Scientist: The target is TusC, a sulfurtransferase complex subunit from Oceanospirillales. Its site combines helical, strand and loop residues, both nonpolar and charged.

The target sequence is: MMSEQRILIIVRHPPIGSSWVREALEAALVGAALGQSISLLFMGEGVLALLPDQQTGPLGQKGTGAMIDVLPLYDIEQIHVDQESLERLGLRQEQLNCETRLASPVNLITQHDLVLNF

The starting antibody Fv is: VH: QVHLVQSGSELKKPGASVKVSCKASGYTYKVSVFKWVRQAPGQGLEWMGWIIRNSGKPAYAQGFTGRFVFSLDTSVDTAFLEISSLKTEDTGIYYCATDGYYYDSSGYPRSNWFGVWGRGTLVTVSS VL: QSVLTQPPSASGTPGQSVNISCSGSSSLIASNLIYWYQQLPGTAPKLLIYRNDRRPSGVPDRFSGSKSDTSASLAISGLRSEDEADYYCATFDVSTQRDLFGGGTKLTVL

The predicted pose of the binder on its target:
């Protein structure tokens, strides 16, 4: 590979009731470990994954908070959140349990070579 | 842009303690991890370990699991390294490092693996 | 157990090229990303190469990195007297979540 791929991983599904968030984070960590440039965008109900881990559920109760915590060790610093999604859910960026950058999904998508939806 | 400001040099006797600070400066950016590196006089670089802002949990490299303690004060974006029961072999320069980010030529924000380093804090342990 | 091994010294003359090696097991080198740091005398380390072969902004293209299954190499072309420094390879071992430095290579420009 002569050039770095810019990969955007979009997380749209909530952290409780499915394994989508865990699968997205696993893809991010594996991609980064293989030398890919990984960015994350949380939008829709996926934004709920960035709240303090207060819930235990059948599929989302373990690991996702811990996975988000170690992203910087894998050089995944670009964690974006969709402003419209925050507003729709009545949330503020300051309520999130990690550093995020507000972003427009359309603008982010155009900046990446590959987009994976979860 | 983020930079790391470390506390000044320290002269200590064996058996004392020292606390080195590493303040992240950058009013619009919060760093996510601090790593600590030791360099003894005339020697190479050694990773001491890291501490993550979100969890506050430290991890220590082999050989640094006893007298060395990492901590954070997130209210002032400052990491600390405390060394207790100082020995003469603790003499060296202690660096903090964090992941940085910058905008590339197309305006895309990119993270770098440990591109931001403090200037180091000299700790001298001498009787 | 995991070790990154570098030659303790290297030398070259101005205008020529030098390679600095960084070796280890295939489980360490092939499976993880390699970084290179330059340390000029009396200064903090500076990142030269990240993720095997990529340069940060401001690092001249005469510095280049490459990797095989058990070895990484830093190449410096067009050698200059200001390149006289210590050079370290480094990695974050994803299997242990631990960082490693190589022992360092002192480059002398004659």
């Amino acid at each position: 590979m002569m050039s770095e791929q810019r990969i955007l991983i979009i997380v749209r599904h909530p952290p409780i009731g499915s394994s989508w968030v865990r699968e997205a984070l696993e893809a991010a960590l594996v991609g980064a470990a293989l030398g890919q440039s990984i960015s994350l965008l949380f939008m829709g109900e996926g934004v709920l994954a960035l709240l303090p881990d207060q819930q235990t559920g059948p599929l989302g109760q373990k690991g996702t908070g811990a996975m988000i915590d170690v992203l910087p060790l894998y050089d995944i610093e670009q964690i974006h959140v969709d402003q419209e999604s925050l507003e729709r859910l009545g949330l503020r960026q300051e309520q999130l349990n990690c550093e995020t950058r507000l972003a427009s999904p359309v603008n982010l998508i155009t900046q990446h070579d590959l987009v994976l939806n979860f | 842009q983020v930079h790391l400001v470390q506390s000044g040099s320290e002269l200590k006797k064996p058996g004392a303690s020292v606390k080195v600070s590493c303040k992240a400066s950058g009013y619009t950016y919060k760093v996510s991890v601090f790593k600590w590196v030791r360099q003894a006089p005339g020697q190479g670089l050694e990773w001491m370990g890291w501490i993550i802002r979100n969890s506050g949990k430290p991890a220590y490299a082999q050989g640094f699991t006893g007298r060395f303690v990492f901590s954070l004060d997130t209210s002032v974006d400052t990491a600390f390294l405390e060394i207790s029961s100082l020995k003469t072999e603790d003499t060296g320069i202690y660096y903090c490092a964090t992941d940085g980010y910058y905008y590339d030529s197309s305006g895309y924000p990119r993270s770098n693996w440990f591109g931001v380093w403090g200037r180091g804090t000299l700790v001298t342990v001498s009787s | 157990q995991s070790v990154l091994t570098q030659p303790p010294s290297a030398s070259g003359t101005p205008g020529q090229s030098v390679n600095i090696s960084c070796s280890g097991s295939s489980s360490l080198i092939a499976s993880n990303l390699i970084y290179w740091y330059q340390q000029l005398p009396g200064t903090a380390p500076k990142l030269l190469i990240y993720r095997n072969d990529r340069r940060p902004s401001g690092v001249p293209d005469r510095f280049s990195g490459s990797k095989s299954d058990t070895s990484a190499s830093l190449a410096i072309s067009g050698l200059r007297s200001e390149d006289e420094a210590d050079y370290y390879c480094a990695t974050f071992d994803v299997s242990t979540q631990r960082d490693l430095f190589g022992g360092g290579t002192k480059l002398t420009v004659l």

Colleague: All structures and outcomes here are predictions, untested by experiment. H: and L: mark the binder's heavy and light chains, each numbered sequentially. Unprefixed residues are the target's.

Scientist: The first step takes H: aspartate 99 to glutamate and L: arginine 51 to isoleucine. The aspartate lies against Glu77, while the arginine pairs with Glu4 and bonds to Gln36's backbone. How would you classify predicted binding?

Colleague: Greatly decreased, with no reliable placement. Losing a salt bridge while keeping acid beside acid may explain it.

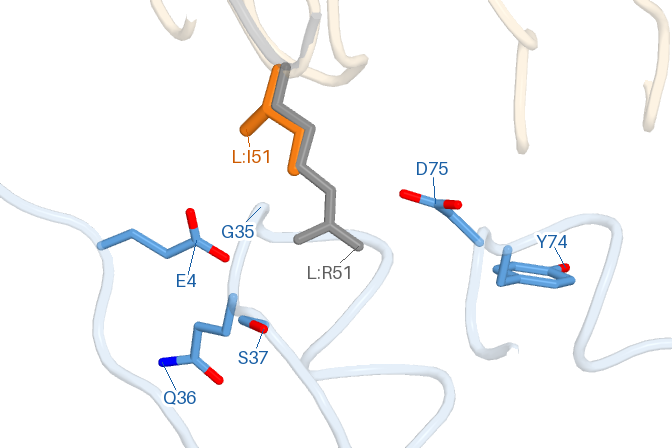
L: arginine 51 to isoleucine overlaid near Glu4 and Gln36, with the old side chain gray, the new orange and the target blue. Throughout, dashed lines are the polar contacts of just the one model drawn; the text counts only contacts that most of the models share.

Scientist: Take H: arginine 110 to lysine with L: phenylalanine 92 to valine. The arginine pairs with Glu4, and the phenylalanine rests on Leu73 and Tyr74. Is that predicted to be neutral?

Colleague: No, very detrimental, leaving no convincing complex. Valine probably covers less nonpolar surface, though lysine could share the blame.

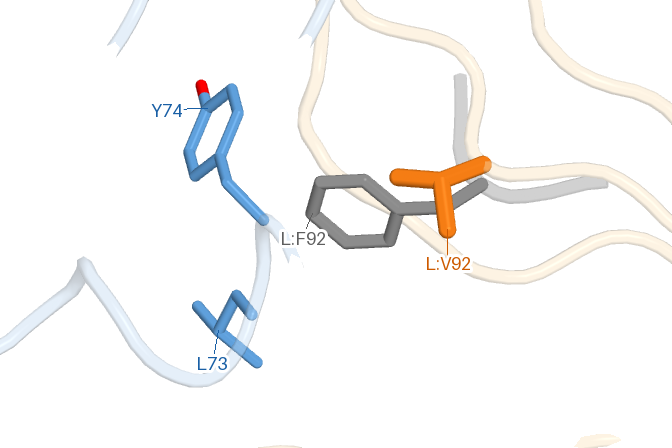
L: phenylalanine 92 to valine, overlaid beside Leu73 and Tyr74.

Scientist: H: serine 32 to tyrosine comes with H: serine 111 to leucine. The former meets Pro72, and the latter grazes Asp75, Glu77 and Gln78. Does the modelled binder attach better?

Colleague: No, far less well, and its position is uncertain. Either larger side chain might crowd the interface.

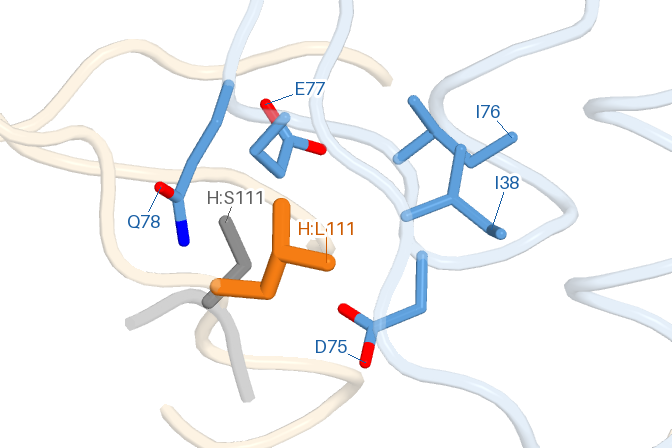
H: serine 111 to leucine, overlaid near Asp75, Glu77 and Gln78.

Scientist: L:Val94 contacts Tyr74. Is predicted binding better after L: valine 94 to phenylalanine?

Colleague: It's much worse, without a dependable pose. The ring may not fit in this setting.

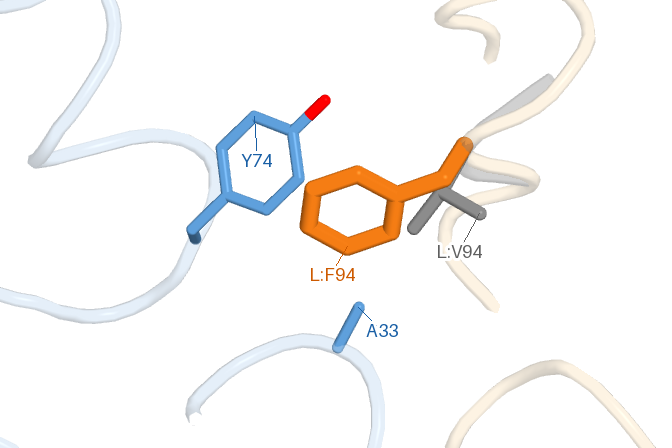
L: valine 94 to phenylalanine, overlaid by Ala33 and Tyr74.

Scientist: H:Gly100 has no stable target contact. Summarise the predicted effect of H: glycine 100 to arginine.

Colleague: Essentially unaltered binding. H:Ser111 gains a hydrogen bond to Asp75, but the arginine finds no steady partner, which may be why. The start remains the working design.

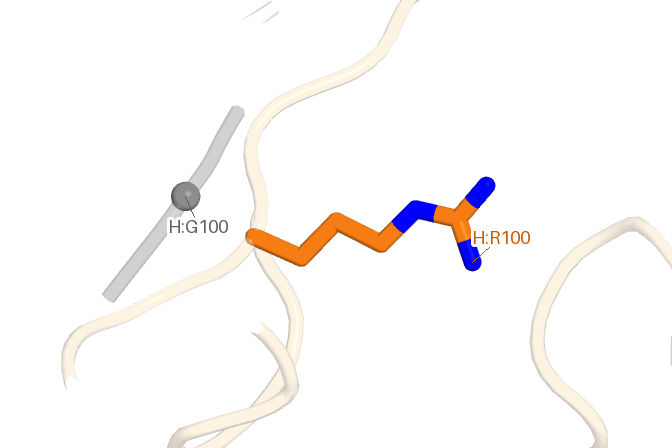
H: glycine 100 to arginine, with no target residue close enough to draw.

Scientist: Classify H: aspartate 99 to serine, at the position against Glu77.

Colleague: Predicted binding increases, making this the working design. Serine only brushes Asp75 and Glu77. H:Ser111 bonds to Asp75, while hydrogen bonds from H:Pro109 to Gln78 and L:Arg51 to Gln36 disappear. Relief of charge repulsion is the likely benefit.

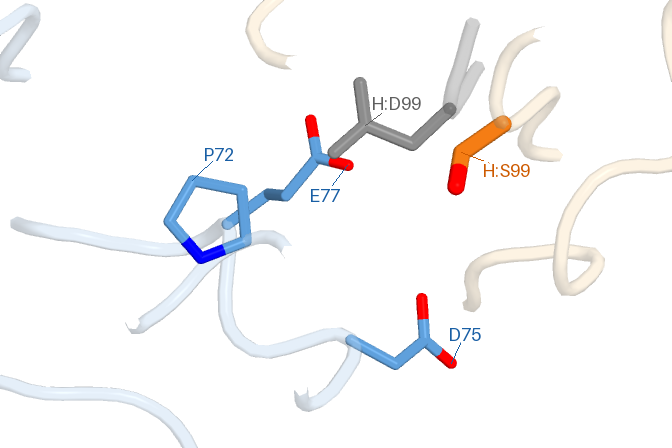
H: aspartate 99 to serine, near Asp75 and Glu77.

Scientist: Is H: lysine 35 to tyrosine with L: leucine 33 to glutamate neutral? The lysine skims Leu73, and the leucine sits on Gly35.

Colleague: No, it's predicted to be highly detrimental, with no trustworthy arrangement. Added bulk or misplaced charge could be responsible.

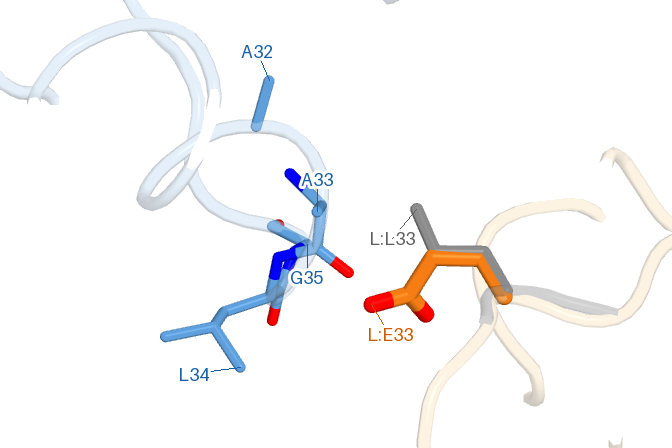
L: leucine 33 to glutamate, overlaid near Leu34 and Gly35.

Scientist: After just L: leucine 33 to aspartate, at that Gly35 contact, does the binder attach better?

Colleague: No, far less well in the prediction, which settles on no pose. The stretch from Ala32 to Gly35 has no charged side chain, so it plausibly prefers leucine to either acid.

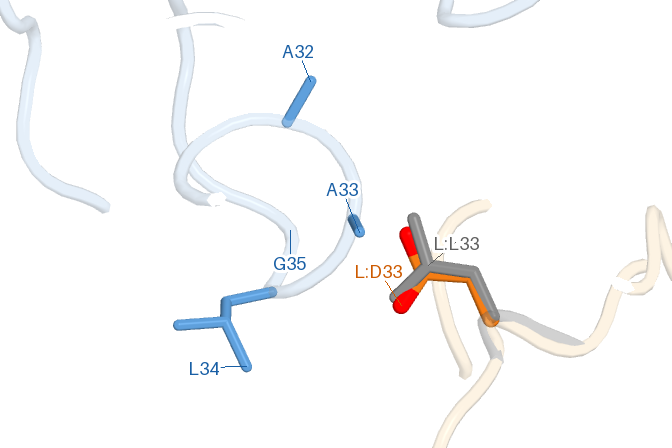
L: leucine 33 to aspartate, overlaid near Ala32 through Gly35.

Scientist: Consider H: isoleucine 52 to valine with H: tyrosine 108 to lysine. Isoleucine contacts Asp69 and Val70. Tyrosine lies against Arg6 and His112 and hydrogen-bonds to Ser39 and His112. Is predicted binding better?

Colleague: Much worse, with no credible placement. Lysine would bring positive charge near Arg6, and valine might loosen the packing.

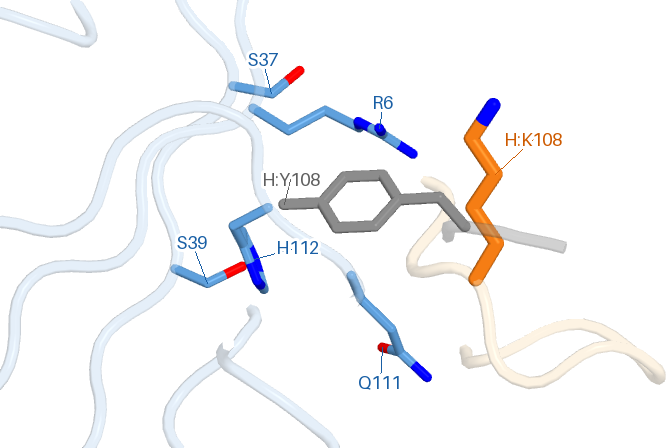
H: tyrosine 108 to lysine, overlaid among Arg6, Ser39 and His112.

Scientist: Summarise H: tyrosine 108 to asparagine, alone at that same patch.

Colleague: Reduced predicted binding. Asparagine merely grazes Arg101. L:Arg51 regains its Gln36 bond, but H:Tyr29 leaves Arg101, H:Lys30 leaves Glu99, and H:Arg110 loses its Glu4 salt bridge. Tyrosine's ring and hydroxyl seem to anchor the wider interface.

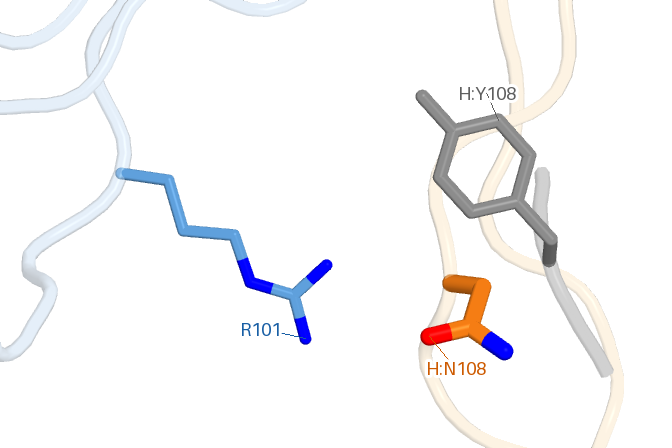
H: tyrosine 108 to asparagine near Arg101, with the old binder laid onto the new pose.

Scientist: Classify H: tryptophan 113 to serine with L: asparagine 32 to serine. Tryptophan covers Leu73, Tyr74 and Asp75, while the asparagine has no lasting contact.

Colleague: Predicted binding increases, and both replacements enter the working design. H:Ser113's backbone bonds to Asp75, as does L:Tyr35, while H:Ser111 and L:Arg51 give up their bonds to it. H:Ser111 now rests on Glu77, and L:Ser32 makes no steady contact. Removing bulk may let polar groups settle around Asp75, but neither replacement is tested alone.

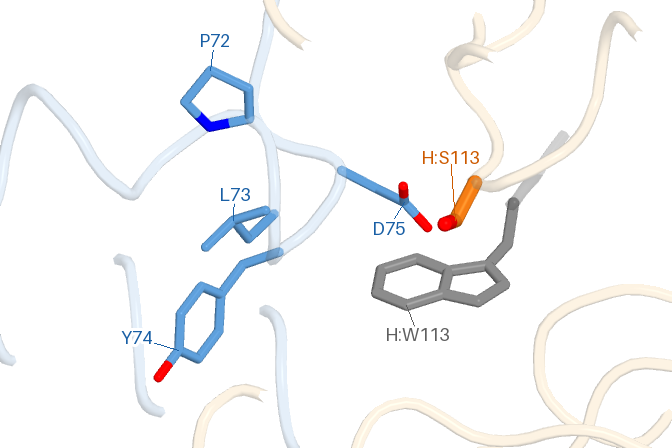
H: tryptophan 113 to serine, beside Leu73, Tyr74 and Asp75.

Scientist: Is H: isoleucine 52 to threonine with H: serine 99 to glycine neutral? Isoleucine meets Asp69 and Val70, and the serine now hydrogen-bonds to Glu77.

Colleague: No, the predicted harm is large. Threonine bonds to Asp69, but glycine hardly reaches Glu77, and H:Asn54 loses its bond to Asn97's backbone. The new bond apparently cannot repay the lost packing and polar contacts.

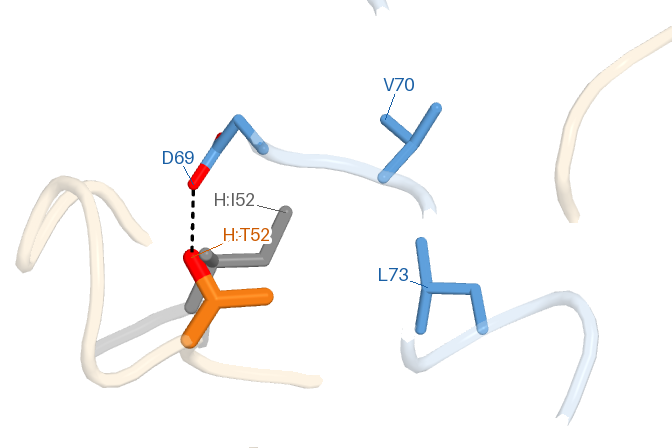
H: isoleucine 52 to threonine, near Asp69, Val70 and Leu73.

Scientist: H: tyrosine 102 to aspartate comes with L: valine 94 to phenylalanine. The tyrosine has no regular partner, and the valine touches Tyr74. Does the binder attach better?

Colleague: Yes, it's predicted to, and this becomes the working design. L:Phe94 lies against Ala33 and Tyr74, and its backbone bonds to Tyr74. H:Arg110 gains packing on Glu4 and H:Ser111 on Asp75, while H:Asp102 has no steady contact. Phenylalanine fared badly in the starting design, so its fit probably depends on the other replacements.

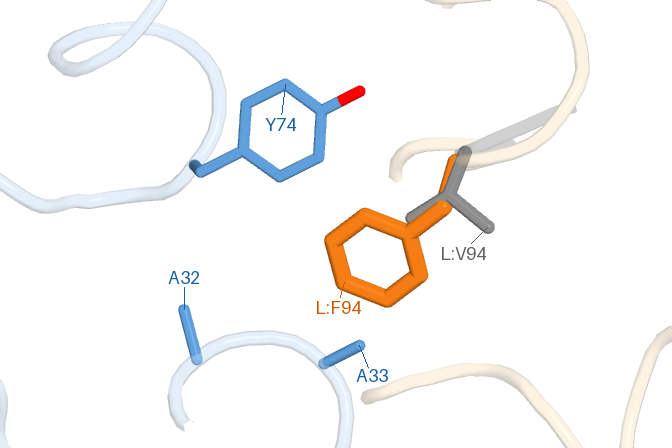
L: valine 94 to phenylalanine, beside Ala33 and Tyr74.

Scientist: H:Arg110 sits near Arg6, pairs with Glu4 and bonds to Ser37. Is predicted binding better after H: arginine 110 to glycine?

Colleague: No, worse. Glycine keeps none of those contacts, which presumably outweigh any repulsion from Arg6.

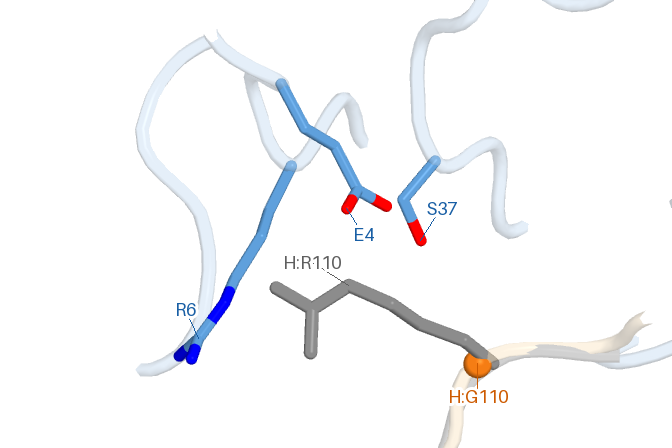
H: arginine 110 to glycine, near Glu4, Arg6 and Ser37.

Scientist: Summarise H: arginine 53 to proline with L: arginine 51 to glutamine. The former pairs with Glu99, and the latter bonds to Ser37.

Colleague: Sharply reduced predicted binding, in a shifted pose. Proline has no steady contact, and glutamine bonds to Asp75. H:Lys30's backbone bond to Glu99 goes, as does packing by H:Ile52 on Asp69 and H:Arg110 on Glu4. The lost salt bridge or proline's rigidity may contribute.

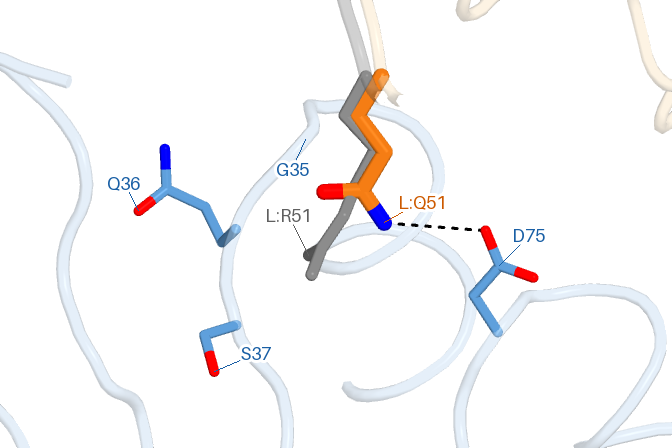
L: arginine 51 to glutamine, near Ser37 and Asp75.

Scientist: Classify H: lysine 35 to histidine with H: asparagine 54 to isoleucine. Lysine brushes Leu73, while asparagine touches Cys98 and bonds to Asn97's backbone.

Colleague: Predicted binding is greatly decreased. The binder moves, with histidine grazing Arg92, isoleucine against Glu84 and Glu87, and H:Tyr29 and H:Lys30 leaving Glu99. Isoleucine's side chain cannot hydrogen-bond, which may matter, though histidine could too.

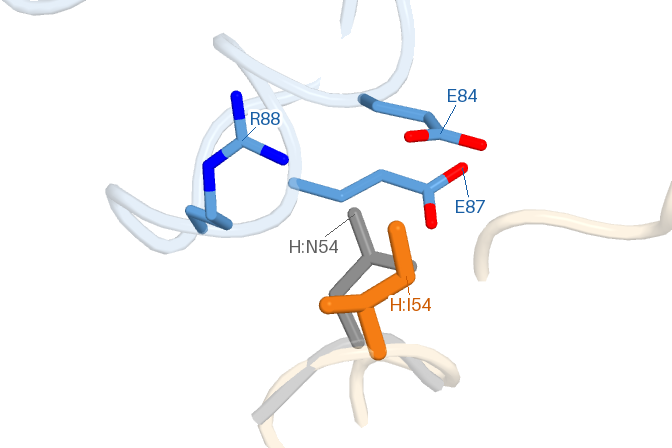
H: asparagine 54 to isoleucine near Glu84 and Glu87, with the old binder laid onto the new pose.

Scientist: Which design is best overall?

Colleague: The one carrying H:Ser99, H:Asp102, H:Ser113, L:Ser32 and L:Phe94. Its predicted binding is far better than the start's, with a confidently modelled interface.

Its sequence is: VH: QVHLVQSGSELKKPGASVKVSCKASGYTYKVSVFKWVRQAPGQGLEWMGWIIRNSGKPAYAQGFTGRFVFSLDTSVDTAFLEISSLKTEDTGIYYCATSGYDYDSSGYPRSNSFGVWGRGTLVTVSS VL: QSVLTQPPSASGTPGQSVNISCSGSSSLIASSLIYWYQQLPGTAPKLLIYRNDRRPSGVPDRFSGSKSDTSASLAISGLRSEDEADYYCATFDFSTQRDLFGGGTKLTVL

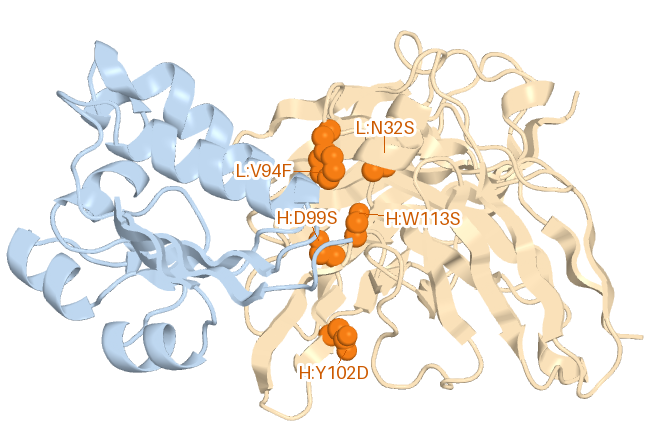
The final complex, with the target pale blue, the binder pale orange and the changed side chains as orange spheres.

Scientist: What does this target want from a binder?

Colleague: The predictions favor nonpolar cover for Val70, Pro72, Leu73 and Tyr74, supplied by H:Val33, H:Trp50, H:Ile52, L:Phe92 and, in the right setting, L:Phe94. Around Asp75 and Glu77, they favor small, neutral hydrogen-bonding residues such as H:Ser99 and H:Ser113. Arginines complement the outlying acids, with H:Arg110 and L:Arg54 at Glu4 and H:Arg53 at Glu99. H:Tyr108 suits Arg6, Ser39 and His112, and H:Asn54 suits Asn97's backbone.

They argue against acids facing Glu77 or Gly35, and against giving up H:Tyr108's ring or H:Arg110's reach. Bulk at H:Ser32 or H:Ser111 also looks risky, though that evidence comes from a paired replacement.